# Shaping a nanobody for an excisionase family DNA-binding protein

This site on an excisionase family DNA-binding protein from Micrococcaceae mixes nonpolar and charged side chains along its helices and loops. A binder has to cover the greasy parts without stranding the nearby charges away from water or a partner.

Target sequence: MATPTLTPRDAARQAADLVQSARSLAIDGREIPLSDELKDGLRELLRHIAAGDEVDVVARPEYLSTQQAAEILRVSRPTLVKMLDEGLIRYERPGTHRRIPKQALEEYLVAEAQARKQALEDLAETFDSELPDEVVSTR

Starting nanobody (VHH): QLQLVESGGGLVQAGGSLRLSCTASGSAISMGWFRQGPGKEREFVAVIFYVGGRTYYVDSVKGRFTISRDNAKNTLYLQMNSLKSEDTAVYYCAARTPYEIGYTYWGKGTRVTVSS

All structures and outcomes here are a model's predictions, and none is a measurement. Numbering runs sequentially along each chain, not by an antibody scheme. Each step is compared with the current lead, initially the starting nanobody.

## CDR2 and its neighbours against the helices

Step 1 is G26N+F49H. Binder G26 grazes target E86, while F49 lies against target E112, A115 and R116. The pair is predicted to bind far worse, with no reliable placement on the target. Histidine may be too polar to replace the phenyl ring, though neither substitution is tested alone.

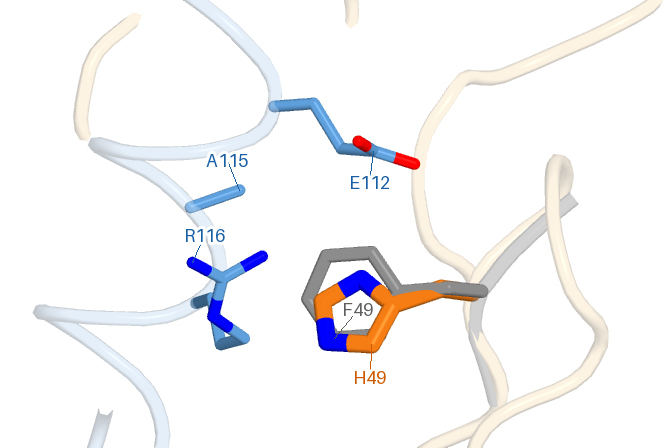
F49H overlaid on the lead's pose near target E112, A115 and R116, with the old side chain gray, the new one orange and target residues blue. Only one of the repeated predictions is pictured each time, with dashes for its possible hydrogen bonds; a bond that most other predictions lack is treated as absent in the text.

Step 2, Y50R, replaces a binder tyrosine resting on target M83 and L88. It comes out behind in the prediction. Arginine keeps L88 but loses M83, which suggests that here it covers this nonpolar patch less well than the ring.

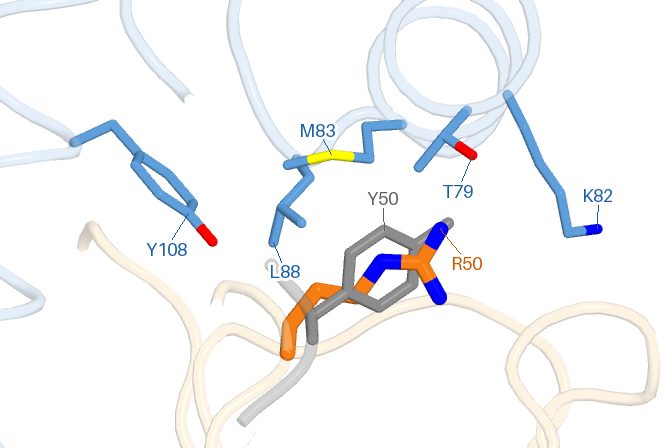
Y50R beside target K82, M83, L88 and Y108.

In step 3, F49Y adds a hydroxyl to the ring facing target E112, A115 and R116. Predicted binding is far worse, and the model cannot settle on a complex. Since only the hydroxyl differs, the site probably lacks either room or a hydrogen-bond partner for it.

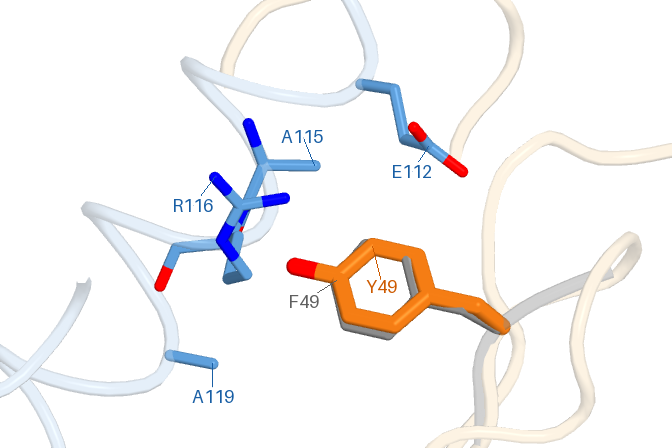
F49Y overlaid on the lead's pose, with target E112, A115, R116 and A119.

Step 4, F49L+Y50W+Y56G, changes both of those aromatic positions along with binder Y56, which covers target R116, A119, L120 and L123. The variant falls far behind in the prediction and has no dependable pose. Removing two rings from the helix face is a plausible cause, but the bulkier tryptophan could also contribute.

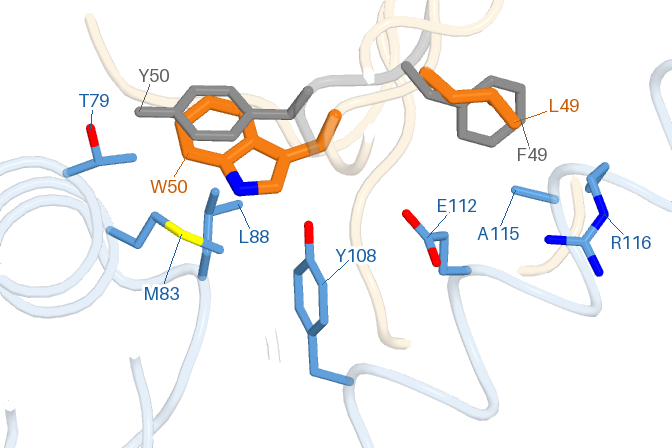
Y50W and F49L overlaid on the lead's pose, near target M83, L88, E112 and R116.

Y50S, in step 5, puts a small polar side chain where the ring meets target M83 and L88. It is predicted to bind much worse. No trustworthy complex emerges, probably because serine is too short to reach across the patch.

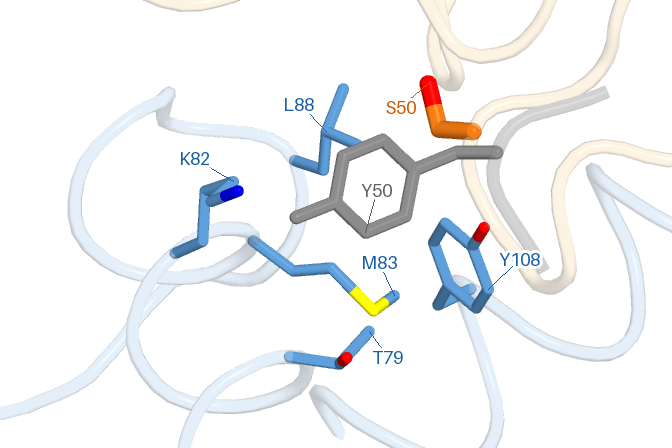
Y50S with target M83, L88 and Y108.

Step 6 is F49D+R54Y. Both original residues touch target R116, and binder R54 brings its own positive charge close to it. The prediction puts this variant far behind, with its placement unresolved. Aspartate near target E112 may cost more than is gained by easing the repulsion between arginines, although the effects cannot be separated.

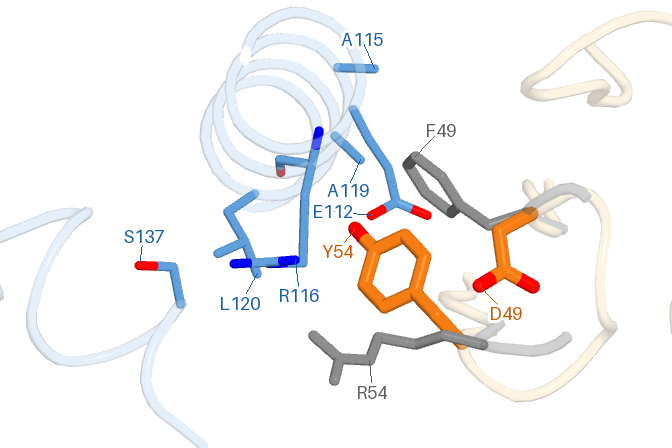
R54Y and F49D overlaid on the lead's pose, near target E112, R116 and L120.

## CDR1 and CDR2 around the target's loop and helices

Step 7 combines S27N+S30W+F49R. Binder S27 hydrogen-bonds to target E86 and touches L88, S30 brushes target A115, and F49 sits on that same helix. Binding is predicted to be far worse. Without a credible pose the cause is uncertain, but crowding by tryptophan and a positive charge beside target R116 are both candidates.

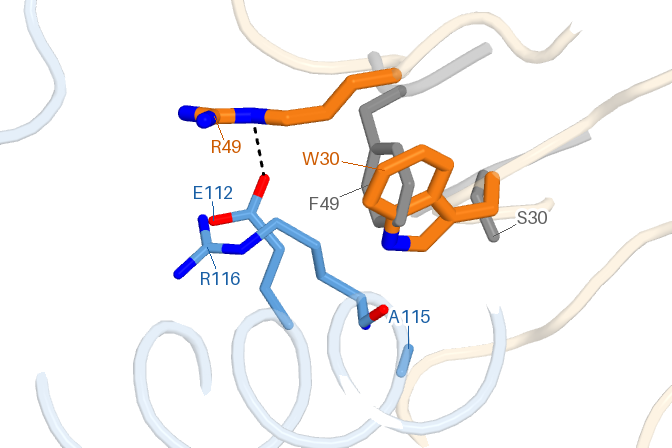
F49R and S30W beside target E112, A115 and R116.

Step 8, G26L+Y50N+Y56P, alters the glycine near target E86 and the tyrosines over target M83 and L120. It too comes out far behind in the prediction, with no convincing binding geometry. Losing both rings likely strips away contact surface, and proline may distort the binder's strand.

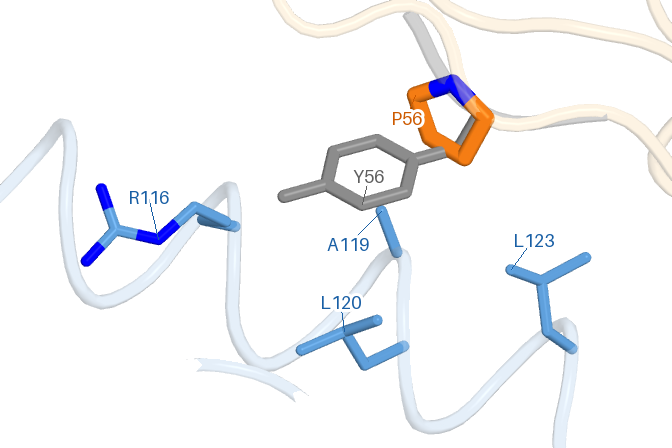
Y56P overlaid on the lead's pose, with target R116, A119, L120 and L123.

In step 9, A28Y enlarges a binder residue that only skims target L88. The result is predicted to bind worse. Tyrosine makes hardly any contact with L88 either, and binder S27 loses its backbone hydrogen bond to target E86. The extra bulk seems to disturb the loop without adding useful packing.

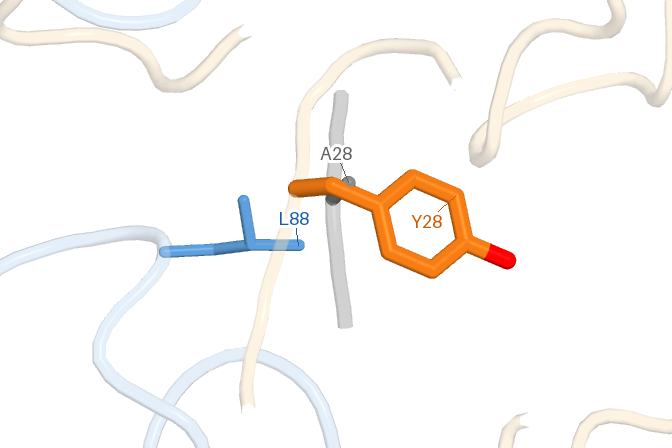
A28Y next to target L88.

Step 10, G26N+Y50D, changes the glycine bordering target E86 and the ring on target M83 and L88. Predicted binding drops sharply, leaving no reliable pose. A short acid plausibly suits neither the nonpolar patch nor nearby E86, though G26N may share the blame.

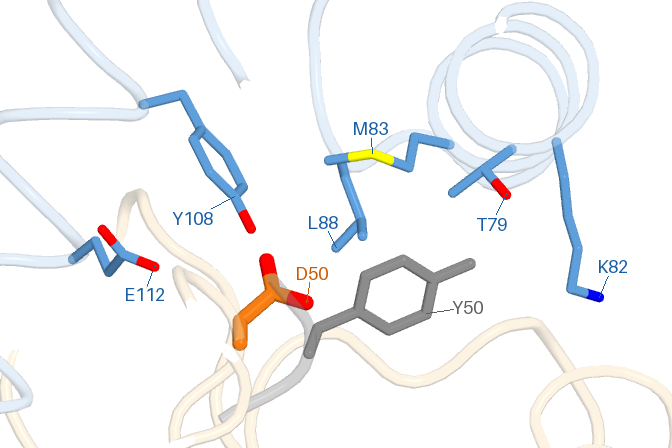
Y50D overlaid on the lead's pose, near target M83, L88 and Y108.

Step 11 is S27A+I101P. Binder S27 hydrogen-bonds to target E86, while I101, in CDR3, has no lasting contact with the target. The pair is predicted to bind better and becomes the current lead. A27 still rests on E86 and L88 without the hydrogen bonds, P101 makes no consistent contact, and binder N71 loses its backbone hydrogen bond to target K82. These contacts do not explain the gain. Proline might stiffen CDR3, but neither substitution can be credited alone.

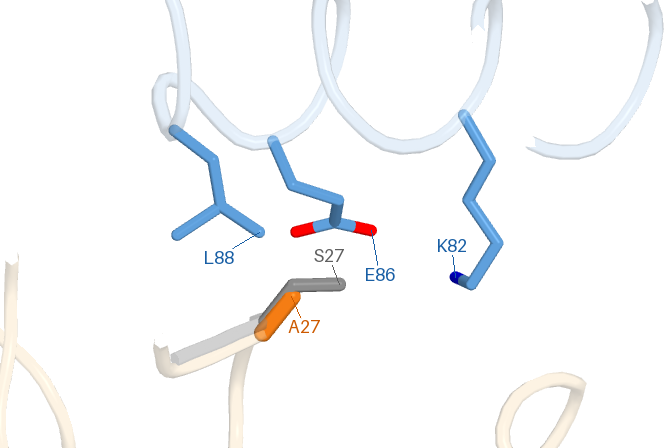
S27A with target K82, E86 and L88.

## CDR3 and the adjoining surface

Step 12, P98A, removes a binder proline that leans on target L88. It comes out behind in the prediction. Alanine only grazes target Y108 and A111. Elsewhere, binder V51 loses target V75, and binder R54 and Y56 stop packing against target R116. Such scattered losses suggest that the proline helps set how the whole nanobody sits.

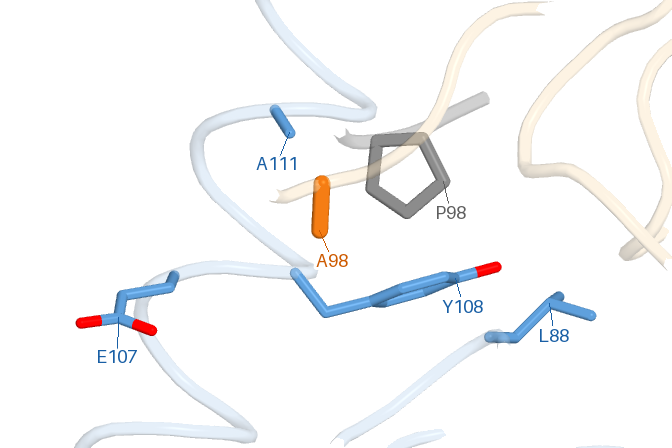
P98A among target L88, E107, Y108 and A111.

Step 13 is R96E+Y103F. Binder R96 lies against target A115, and Y103 just reaches target D122. This variant is predicted to bind worse. E96 keeps the A115 contact, F103 has no stable partner, and binder Y99 gains a hydrogen bond to the backbone of target L88. The charge reversal may be unwelcome near acids such as D122, but it is not tested separately.

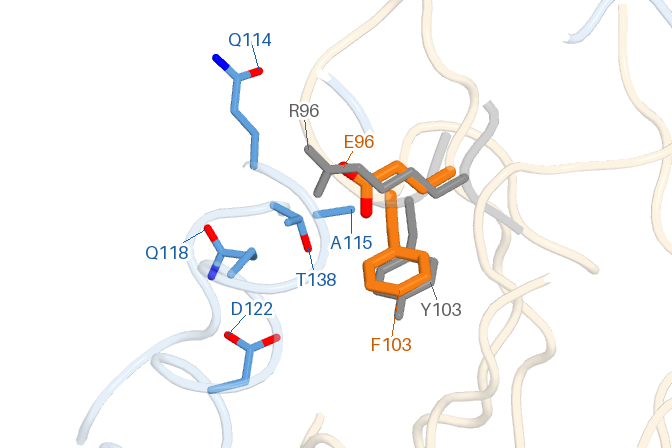
R96E and Y103F near target A115, Q118 and D122.

In step 14, Y103K puts lysine in place of that tyrosine at the edge of target D122. The prediction places it ahead, so it joins the current lead. Lysine itself holds no steady contact. However, binder F34 now meets target D122, Y50 hydrogen-bonds to target E86, and R96 reaches target Q118, while Y56 loses target A119. The benefit looks indirect, perhaps a small shift in seating or longer-range attraction to the target's acids.

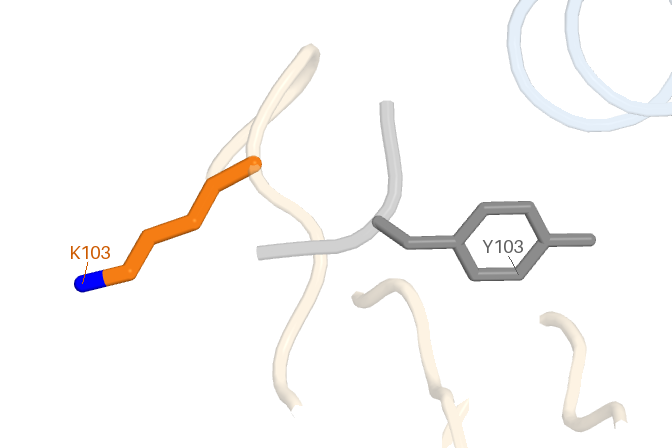
Y103K with the earlier binder overlaid on the new pose, and no target residue near enough to draw.

Y99N, in step 15, shortens a binder residue that lightly touches target G87 in the current lead. Predicted binding is about level, and the tyrosine stays. Asparagine makes no persistent contact, suggesting that the ring contributes little in this background.

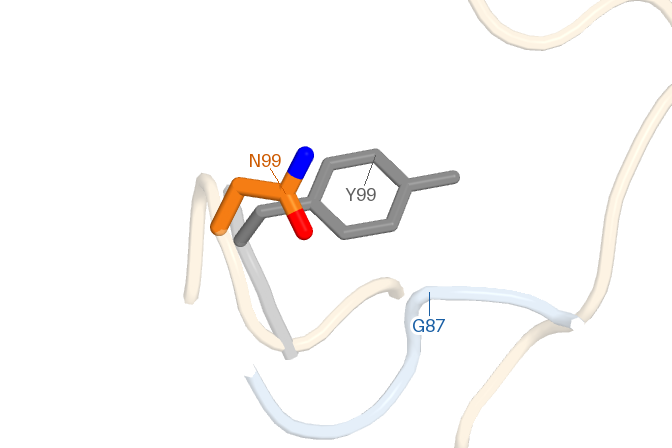
Y99N beside target G87.

## The tip of CDR2

Step 16 is Y50R+V51L+R54V. Binder Y50 covers target M83 and L88 and hydrogen-bonds to E86, V51 touches target M83 and Y108, and R54 lies against the like-charged target R116. The combination comes out ahead in the prediction and is carried forward.

R50 keeps L88 and forms a salt bridge with E86, while L51 contacts target M83 and E112. V54 scarcely touches R116, and binder F49 extends its contacts to target A119. Y50R alone is predicted to hurt in step 2, where it forms no salt bridge, so its surroundings appear to matter. Leucine may compensate at M83, and valine removes a likely repulsion, but no single substitution can claim the gain.

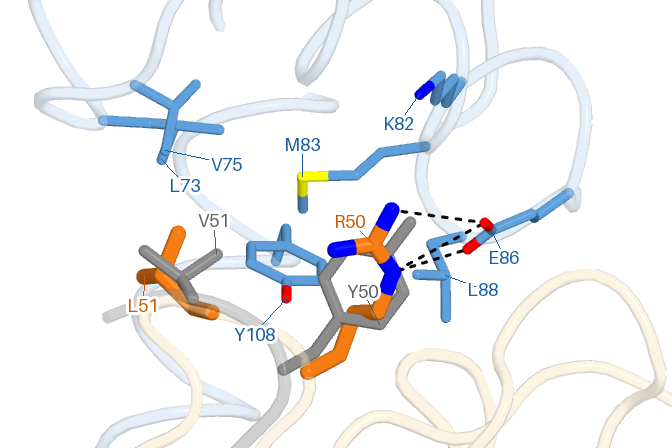
Y50R and V51L near target M83, E86, L88 and Y108.

## The interface as a whole

The best design comes from step 16 and carries S27A+Y50R+V51L+R54V+I101P+Y103K. It is predicted to bind far better than the starting nanobody, with a confidently modelled interface.

Its sequence: QLQLVESGGGLVQAGGSLRLSCTASGAAISMGWFRQGPGKEREFVAVIFRLGGVTYYVDSVKGRFTISRDNAKNTLYLQMNSLKSEDTAVYYCAARTPYEPGKTYWGKGTRVTVSS

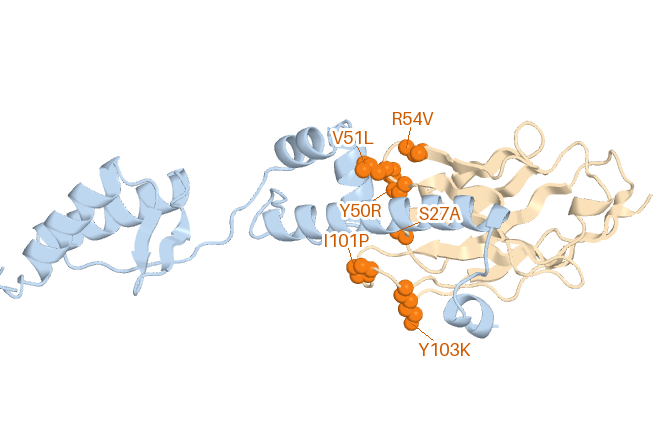
The whole complex, with the target pale blue, the binder pale orange and side chains that differ from the start as orange spheres.

The predictions favor a binder that lays aromatic rings along the target helix bearing R116: phenylalanine at position 49, where even an added hydroxyl is costly, and probably tyrosine at 56, which is only changed in combinations. Binder I29, F34, F44 and V58 add nonpolar contacts, though none is varied. Against target L88, proline is preferred to alanine at binder position 98, and alanine to tyrosine at 28.

Binder position 50 appears to need reach, from tyrosine or from an arginine that pairs with target E86 in the company of L51 and V54. The predictions also favor lysine at 103, A27 together with P101, and tentatively keeping R96. They argue against polar or charged replacements for F49, short polar residues at 50 and, less directly, a positive charge close to target R116.